# Antibody mutations against UPF0248 protein AKJ54_00065

Target, the archaeal UPF0248 protein AKJ54_00065: MGPKDVLDKLKWHPDYEIDKAKVKIVHRGKTKSQRTIRGENILELGSGFMKIRRGNKTVKIPYHRVLKIENSKGVIWRKES

Starting antibody Fv, numbered sequentially along each chain: VH: QVQLQESGPGLVKPSETLSLTCTVSGFSSDPSIFHWVRQAPGKGLEWLGVINTEGNTRYNTPFTSRLTISVDTSKNQFSLKLSSVTAADTAVYYCARENFRYFDHWGQGTLVTVSS VL: EIVLTQSPDFQSVTPKEKVTITCRASQSVSAALHWYQQKPDQSPKLLIKHIDISASGIPSRFSGSGSGTDFTLTINSLEAEDAATYYCQQTKPWPLTFGQGTKLEIK

Predicted complex (target, then binder):
């Protein structure tokens, strides 16, 4: 089960459970820094990318950059190492 | 391509139950959240409620005592029942599919008139 | 419940003009603000999703903008076929709500 599948399950819930999620990603580029995306900033779940709102811009994040998904109850998905 | 079609009686008597079905065809993905919205003649859009394919529902506050939304996944249908109707329930009723917060497909709508 | 107030309620406009419709939310709705077009005797049609993202097949003359509580739908060069009623919708908290609508007519 990949990160898209987990996010889709949260998206389809009438209580908008995806808004309660935090998605940790590897920052794009030369450094191995990590970033946390709040679920409420996710605008679309595409087949290979999710679209997020970052400030006044929309950016695409490939699912392979996702390290962890968690909500108020804990970690609900983690990339295997 | 996803298509939605409302069906049901166009005329309902006061105090009776309005019953509609939305049939979903032409799947292009697996979104599983569907809404009912109505529009009284010459008026704006009013959200009634939502259902997912697991049967989880939410209803707009004024309708919680009268509204039931249900799903039959074997027939790709979801239904609306609104009890104890009055003339104020006369409207065009739409079903719609949600794709991540917005409604990307709407049925054509069906007019239901509440009259003696 | 979040109230969406659109302005104006009605506007008679000349083709080729720029038209601006506003939607004000009683509380922040984040990016969960969408715009629909409804032509007479038709179902609503999605125009703009998530503030400023055009739906598939929507002419480039339509654009959205805004943030927080104040949102705008802009038609940069009105065509006769754009005569319709326009609704904003918020989908952040339940219940989902629509603005009261803005009706555009062609002079």
């Amino acid at each position: 089960m990949g990160p898209k599948d987990v996010l889709d399950k949260l998206k389809w819930h009438p209580d908008y459970e995806i808004d309660k999620a935090k998605v940790k990603i590897v920052h794009r580029g030369k450094t191995k820094s990590q970033r946390t995306i709040r679920g409420e900033n996710i605008l679309e779940l595409g087949s290979g990318f999710m679209k997020i709102r970052r400030g006044n811009k929309t950016v695409k994040i490939p699912y392979h950059r996702v390290l962890k998904i968690e909500n108020s109850k804990g970690v609900i998905w983690r990339k295997e190492s | 391509q996803v298509q939605l079609q409302e069906s049901g009686p166009g005329l309902v008597k006061p105090s009776e139950t309005l019953s509609l079905t939305c049939t979903v065809s032409g799947f292009s993905s697996d979104p599983s959240i569907f809404h009912w919205v109505r529009q009284a003649p010459g008026k704006g859009l009013e959200w009634l409620g939502v259902i997912n394919t697991e049967g989880n529902t939410r209803y707009n506050t004024p309708f919680t005592s009268r509204l039931t939304i249900s799903v039959d996944t074997s027939k790709n249908q979801f239904s609306l029942k609104l009890s104890s109707v009055t003339a104020a329930d006369t409207a065009v009723y739409y079903c719609a599919r949600e794709n991540f917060r917005y409604f990307d497909h709407w049925g054509q709508g069906t007019l239901v008139t509440v009259s003696s | 419940e979040i109230v969406l107030t659109q302005s104006p309620d009605f506007q008679s406009v000349t083709p080729k003009e720029k038209v601006t419709i506003t939607c004000r939310a009683s509380q922040s709705v984040s990016a969960a603000l969408h715009w629909y077009q409804q032509k007479p005797d038709q179902s609503p049609k999605l125009l703009i999703k998530h503030i400023d993202i055009s739906a598939s097949g929507i002419p480039s003359r339509f654009s959205g903008s805004g943030s927080g509580t104040d949102f705008t739908l802009t038609i940069n060069s009105l065509e006769a076929e754009d005569a319709a009623t326009y609704y904003c919708q918020q989908t952040k908290p339940w219940p989902l709500t629509f603005g009261q609508g803005t009706k555009l007519e062609i002079k």

All structures and binding changes here are computed predictions, not measurements.

## The heavy-chain loops and the light-chain rim

Problem: Could heavy R58N+R101E give the antibody a tighter hold?

Solution: No, the predicted hold is looser, so the starting design remains the reference. Heavy Arg58 and Arg101 originally form salt bridges with target Asp15 and Asp19, respectively. The mutant cannot be placed reliably, perhaps because it removes both bridges and brings acid near acid.

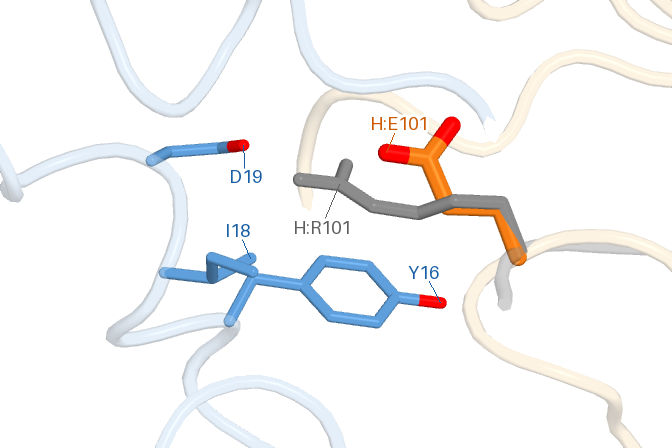
Heavy R101E overlaid on the reference pose near target Tyr16, Ile18 and Asp19, with the old side chain gray, the new orange and target residues blue. Only one of the repeated predictions is pictured each time, with dashes for its possible hydrogen bonds; the discussion ignores those that don't recur across predictions.

Problem: Will the target be bound less tightly after heavy R101W?

Solution: No, about equally tightly in the model, and the reference stays. Tryptophan trades arginine's contacts with target Tyr16 and Asp19 for packing against Lys11 and Ile18. The antibody shifts, losing its bridge to target Asp15 but making new contacts with Trp12, which may compensate.

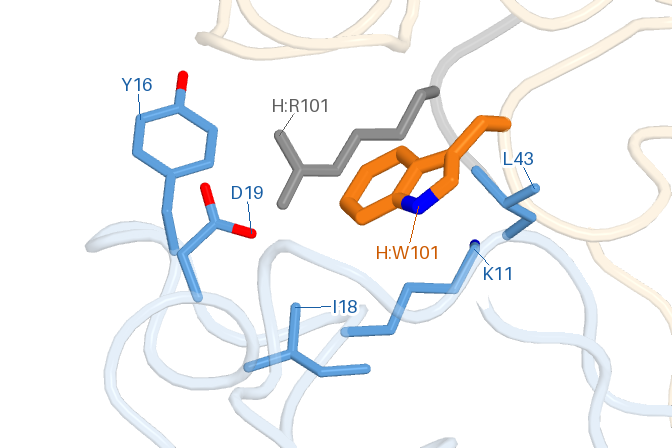
Heavy R101W with target Lys11, Tyr16, Ile18 and Asp19.

Problem: How does heavy S32N+F100I affect the bound state?

Solution: Its predicted stability is essentially unaltered, and neither mutation is kept. Heavy residue 32 only grazes target Trp12 either way. Isoleucine retains phenylalanine's packing against target Lys11, Leu43, Glu44 and Leu45 but loses Ile18 and Ile42, suggesting that a smaller hydrophobic residue suffices.

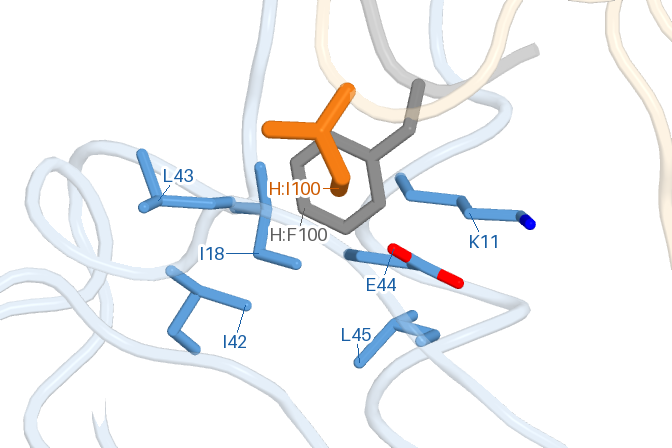
Heavy F100I with target Lys11, Ile18 and Ile42 through Leu45.

Problem: Does heavy D30Y cost anything in binding?

Solution: No, predicted binding holds, and the reference stands. Aspartate rests against target Trp12, whereas tyrosine finds no lasting partner, so that contact seems dispensable.

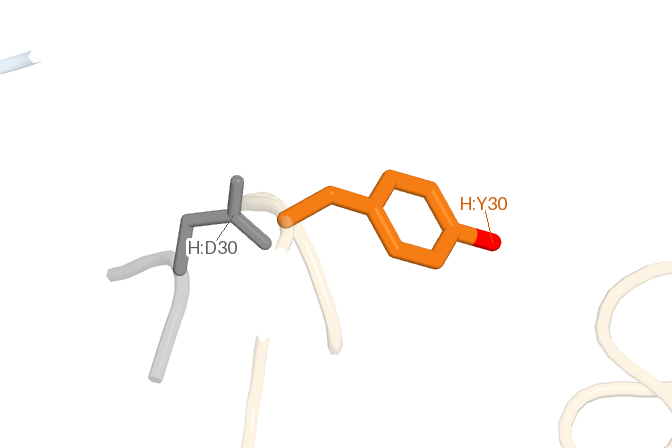
Heavy D30Y, with the reference overlaid on the new pose and no target residue close enough to draw.

Problem: Could light S30R+K49Y tighten the hold?

Solution: No, the modelled hold stays similar, and both are set aside. Light Arg30 turns a glancing contact with target Glu40 into a salt bridge, and light Tyr49, at a previously unengaged framework position, hydrogen-bonds to target Glu44. Repulsion between the new arginine and target Arg38 may offset these gains.

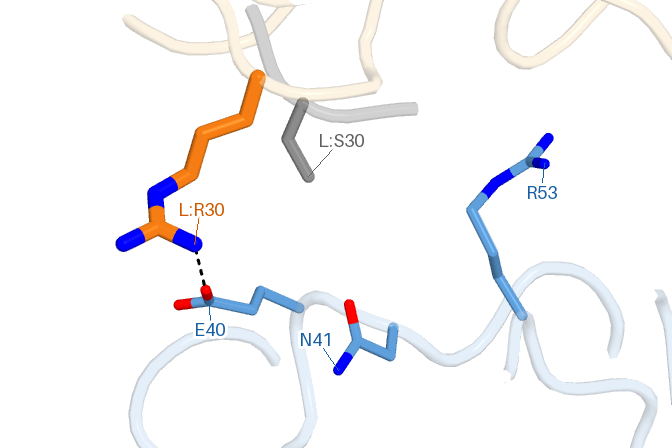
Light S30R with target Glu40, Asn41 and Arg53.

Problem: Will the target be bound less tightly after heavy N52T+F100K?

Solution: Yes, weaker binding is predicted, and the pair is dropped. In the reference, heavy Asn52 touches target Pro14, and heavy Phe100 covers a patch including target Ile18, Ile42 and Leu43. No dependable pose emerges for the mutant. Lysine plausibly suits that greasy surface poorly, especially beside target Lys11, but neither mutation is tested alone.

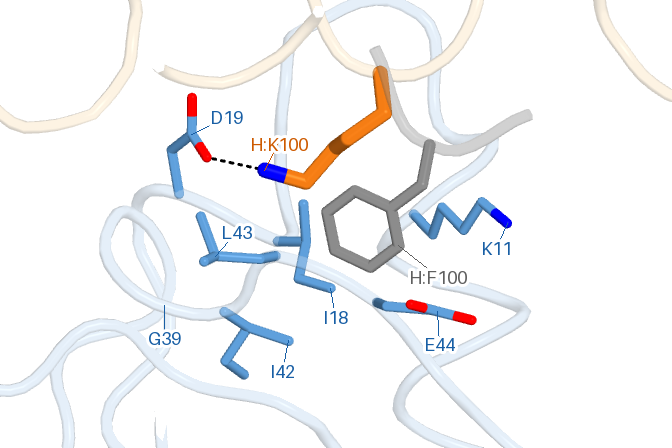
Heavy F100K with target Lys11, Ile18, Ile42 and Leu43.

Problem: What does heavy R101F + light S30T do to the bound state?

Solution: Computed stability is much the same, so the reference remains. Phenylalanine leans on target Ile18 instead of Tyr16 and Asp19, while threonine loses serine's faint contact with target Glu40. Light Lys92 takes over the bridge to target Asp19, possibly covering for the missing arginine.

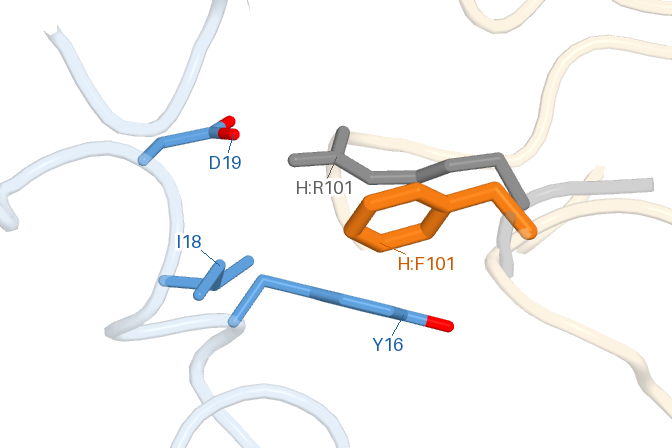
Heavy R101F with target Tyr16, Ile18 and Asp19.

Problem: Does heavy R101D + light K49L cost any binding?

Solution: Yes, predicted binding falls, and neither is retained. The pose is uncertain, but light Lys49 has no stable contact to lose. Suspicion therefore falls on heavy Asp101, which would replace the bridge to target Asp19 with repulsion.

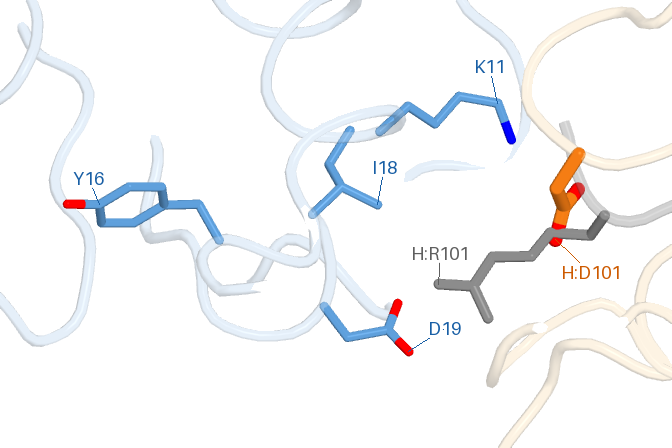
Heavy R101D with target Lys11, Tyr16, Ile18 and Asp19.

## The base of heavy CDR3 and the start of light CDR2

Problem: Could heavy E98R give the antibody a tighter hold?

Solution: Yes, the predicted hold is far tighter, and this design becomes the reference. Glutamate merely rests against target Tyr16. Arginine packs against target Pro14 and Tyr16, and hydrogen-bonds to Tyr16 and the backbone of His13 and Pro14. Its reach and hydrogen-bond donors probably suit this loop's carbonyls, which glutamate cannot satisfy. Heavy Arg101 also gains hydrogen bonds to the target backbone at Gly39 and Ile42.

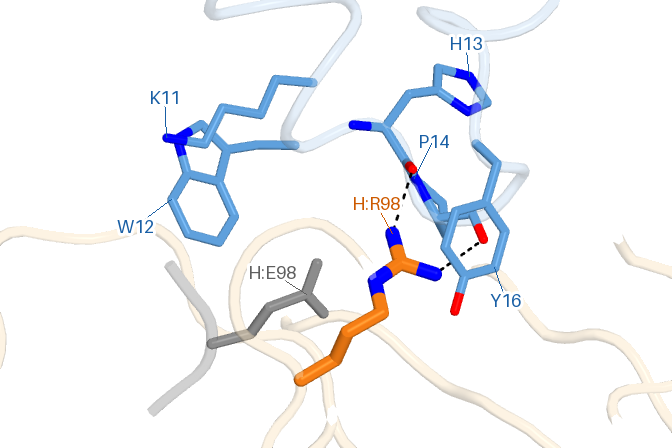
Heavy E98R with target His13, Pro14 and Tyr16.

Problem: Will the target be bound less tightly after heavy R98V?

Solution: Yes, far less tightly in the model, so heavy Arg98 stays. Short, nonpolar valine cannot reproduce its hydrogen bonds and makes no persistent contact. Heavy Arg101 and light Thr91 also lose their packing against target Tyr16, suggesting that heavy Arg98 organises its neighbours.

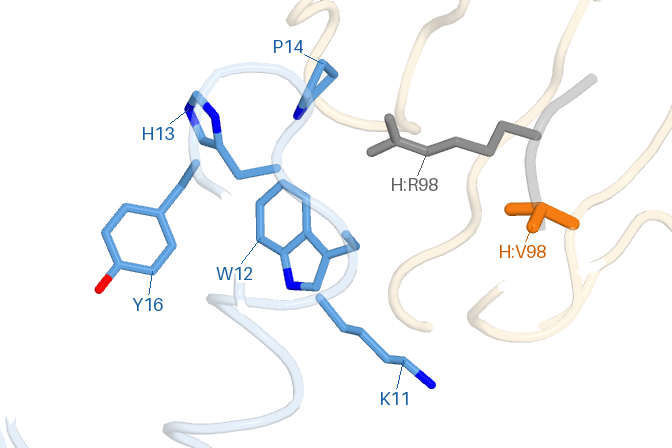
Heavy R98V with target His13, Pro14 and Tyr16.

Problem: How would you characterise the impact of light H50A on the bound state?

Solution: It is predicted to be destabilised, so histidine is kept. Alanine preserves the hydrogen bond between its backbone and target Arg53 but loses the packing against target Leu43. Light Ile53 now touches that leucine, apparently without making up for the ring.

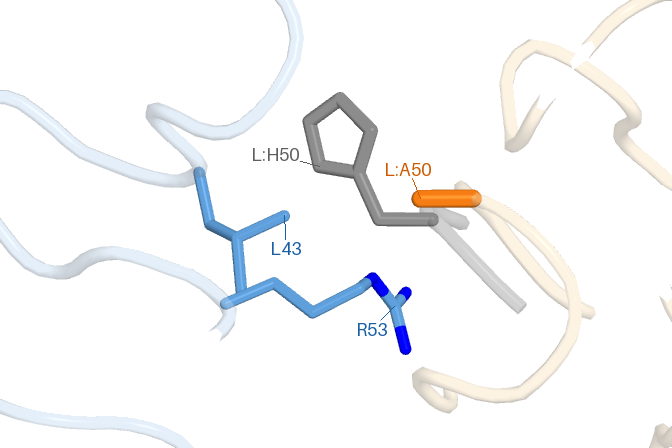
Light H50A with target Leu43 and Arg53.

Problem: Does heavy R98I+F103M cost anything in binding?

Solution: Yes, the predicted loss is large, and the reference stands. Isoleucine forfeits arginine's bonds to target His13, Pro14 and Tyr16, while methionine loses phenylalanine's marginal contact with that tyrosine. The resemblance to heavy R98V suggests that removing arginine accounts for much of the damage.

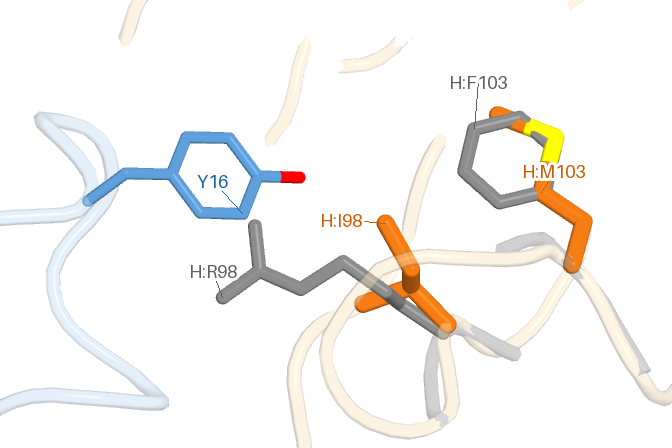
Heavy R98I+F103M with target Tyr16, the reference overlaid on the new pose.

## Around target Lys11, Leu43 and Arg53

Problem: Could heavy N99D+F100L tighten the hold?

Solution: No, the computed hold stays similar, and the pair is not adopted. Heavy residue 99 goes from skimming target Trp12 to forming a salt bridge with target Lys11. Leucine keeps the packing against target Lys11, Ile18 and Leu43 but loses Ile42. The effects may cancel, or both may be small.

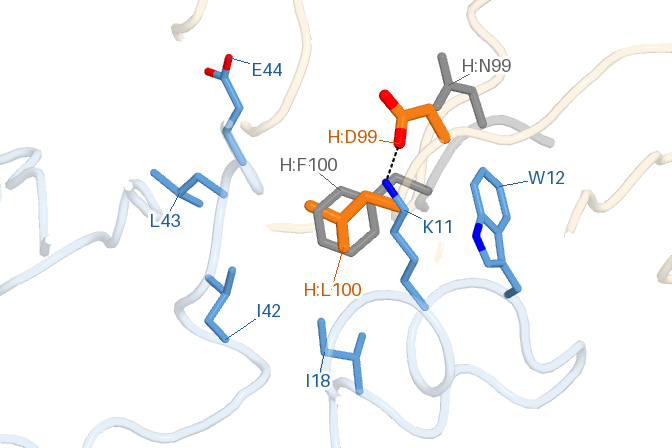
Heavy N99D+F100L with target Lys11, Trp12, Ile18, Ile42 and Leu43.

Problem: Will the target be bound less tightly after light H50F+K92N?

Solution: Yes, far weaker binding is expected, and both are discarded. Phenylalanine keeps histidine's contacts with target Leu43 and Arg53, and asparagine loses only lysine's brush with target Glu40, so local contacts explain little. Elsewhere, heavy Arg101 loses its bonds to target Gly39 and Ile42, which may contribute.

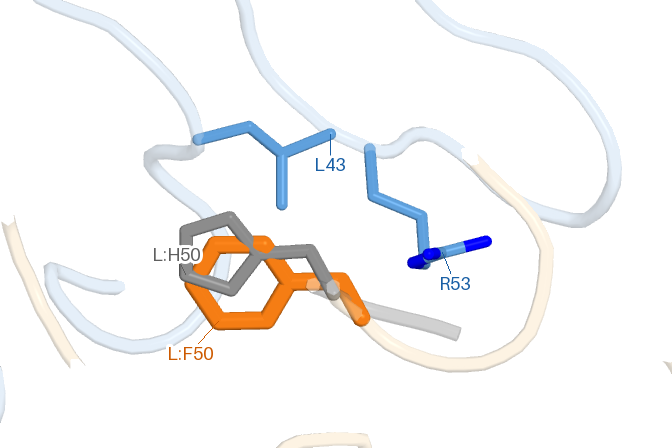
Light H50F with target Leu43 and Arg53.

Problem: How does light I51E affect the bound state?

Solution: Its modelled stability barely changes, so the reference stays. Glutamate forms a salt bridge with target Arg53, which isoleucine scarcely reaches. The cost of stripping water from both charges may cancel their attraction.

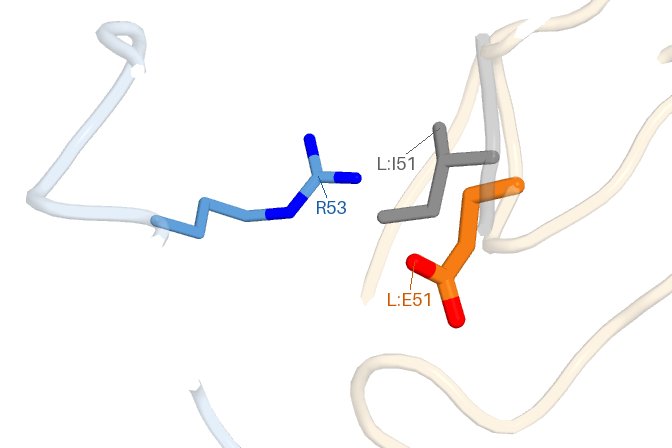
Light I51E with target Arg53.

Problem: Does heavy F100L + light A31I cost any binding?

Solution: No, it gains predicted binding and becomes the reference. Light Ile31 packs against target Asn41 and Arg53, where alanine only grazes the surface. Heavy Leu100 again covers target Lys11, Ile18 and Leu43, and heavy Arg101 adds a hydrogen bond to the backbone of target Glu40. The larger light residue plausibly fills a gap, though neither mutation's share is isolated.

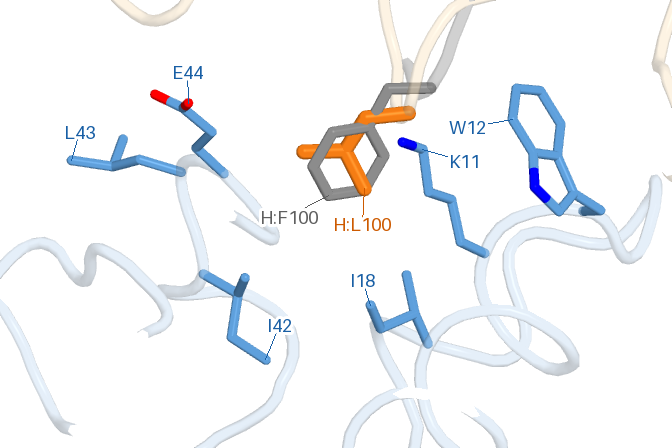
Heavy F100L with target Lys11, Ile18, Ile42 and Leu43.

## The whole interface

The best design carries heavy E98R+F100L and light A31I, and is predicted to bind far better than the start: VH: QVQLQESGPGLVKPSETLSLTCTVSGFSSDPSIFHWVRQAPGKGLEWLGVINTEGNTRYNTPFTSRLTISVDTSKNQFSLKLSSVTAADTAVYYCARRNLRYFDHWGQGTLVTVSS VL: EIVLTQSPDFQSVTPKEKVTITCRASQSVSIALHWYQQKPDQSPKLLIKHIDISASGIPSRFSGSGSGTDFTLTINSLEAEDAATYYCQQTKPWPLTFGQGTKLEIK

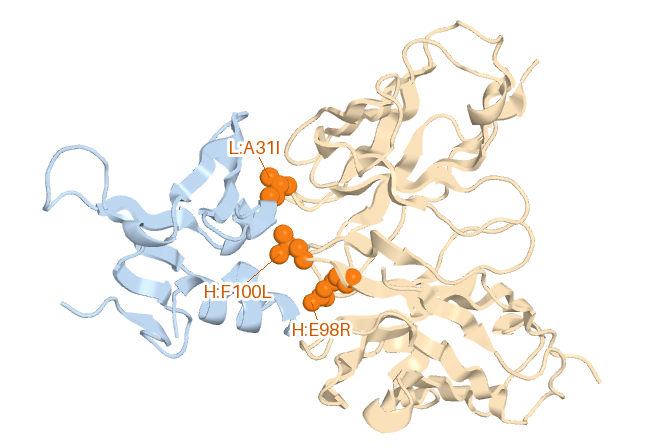
The final complex, with the target pale blue, the antibody pale orange and the mutated side chains as orange spheres.

The predictions favor, above all, arginine at heavy 98, bonding to target His13, Pro14 and Tyr16. Light Trp94 packs against the same loop, and heavy Arg58 pairs with its Asp15. Heavy 101 suits arginine, which links target Asp19 to nearby backbone, although aromatics are tolerated there in the starting design.

Around target Ile18 and Leu43, they favor a hydrophobic residue at heavy 100, with histidine at light 50. Leucine at heavy 100 does best alongside isoleucine at light 31.

Designs adding salt bridges to target Lys11, Glu40 or Arg53 bring no clear predicted gain. Avoid valine or isoleucine at heavy 98 and alanine at light 50. On the evidence of paired mutations only, also avoid acids at heavy 101, lysine at heavy 100 and light H50F+K92N.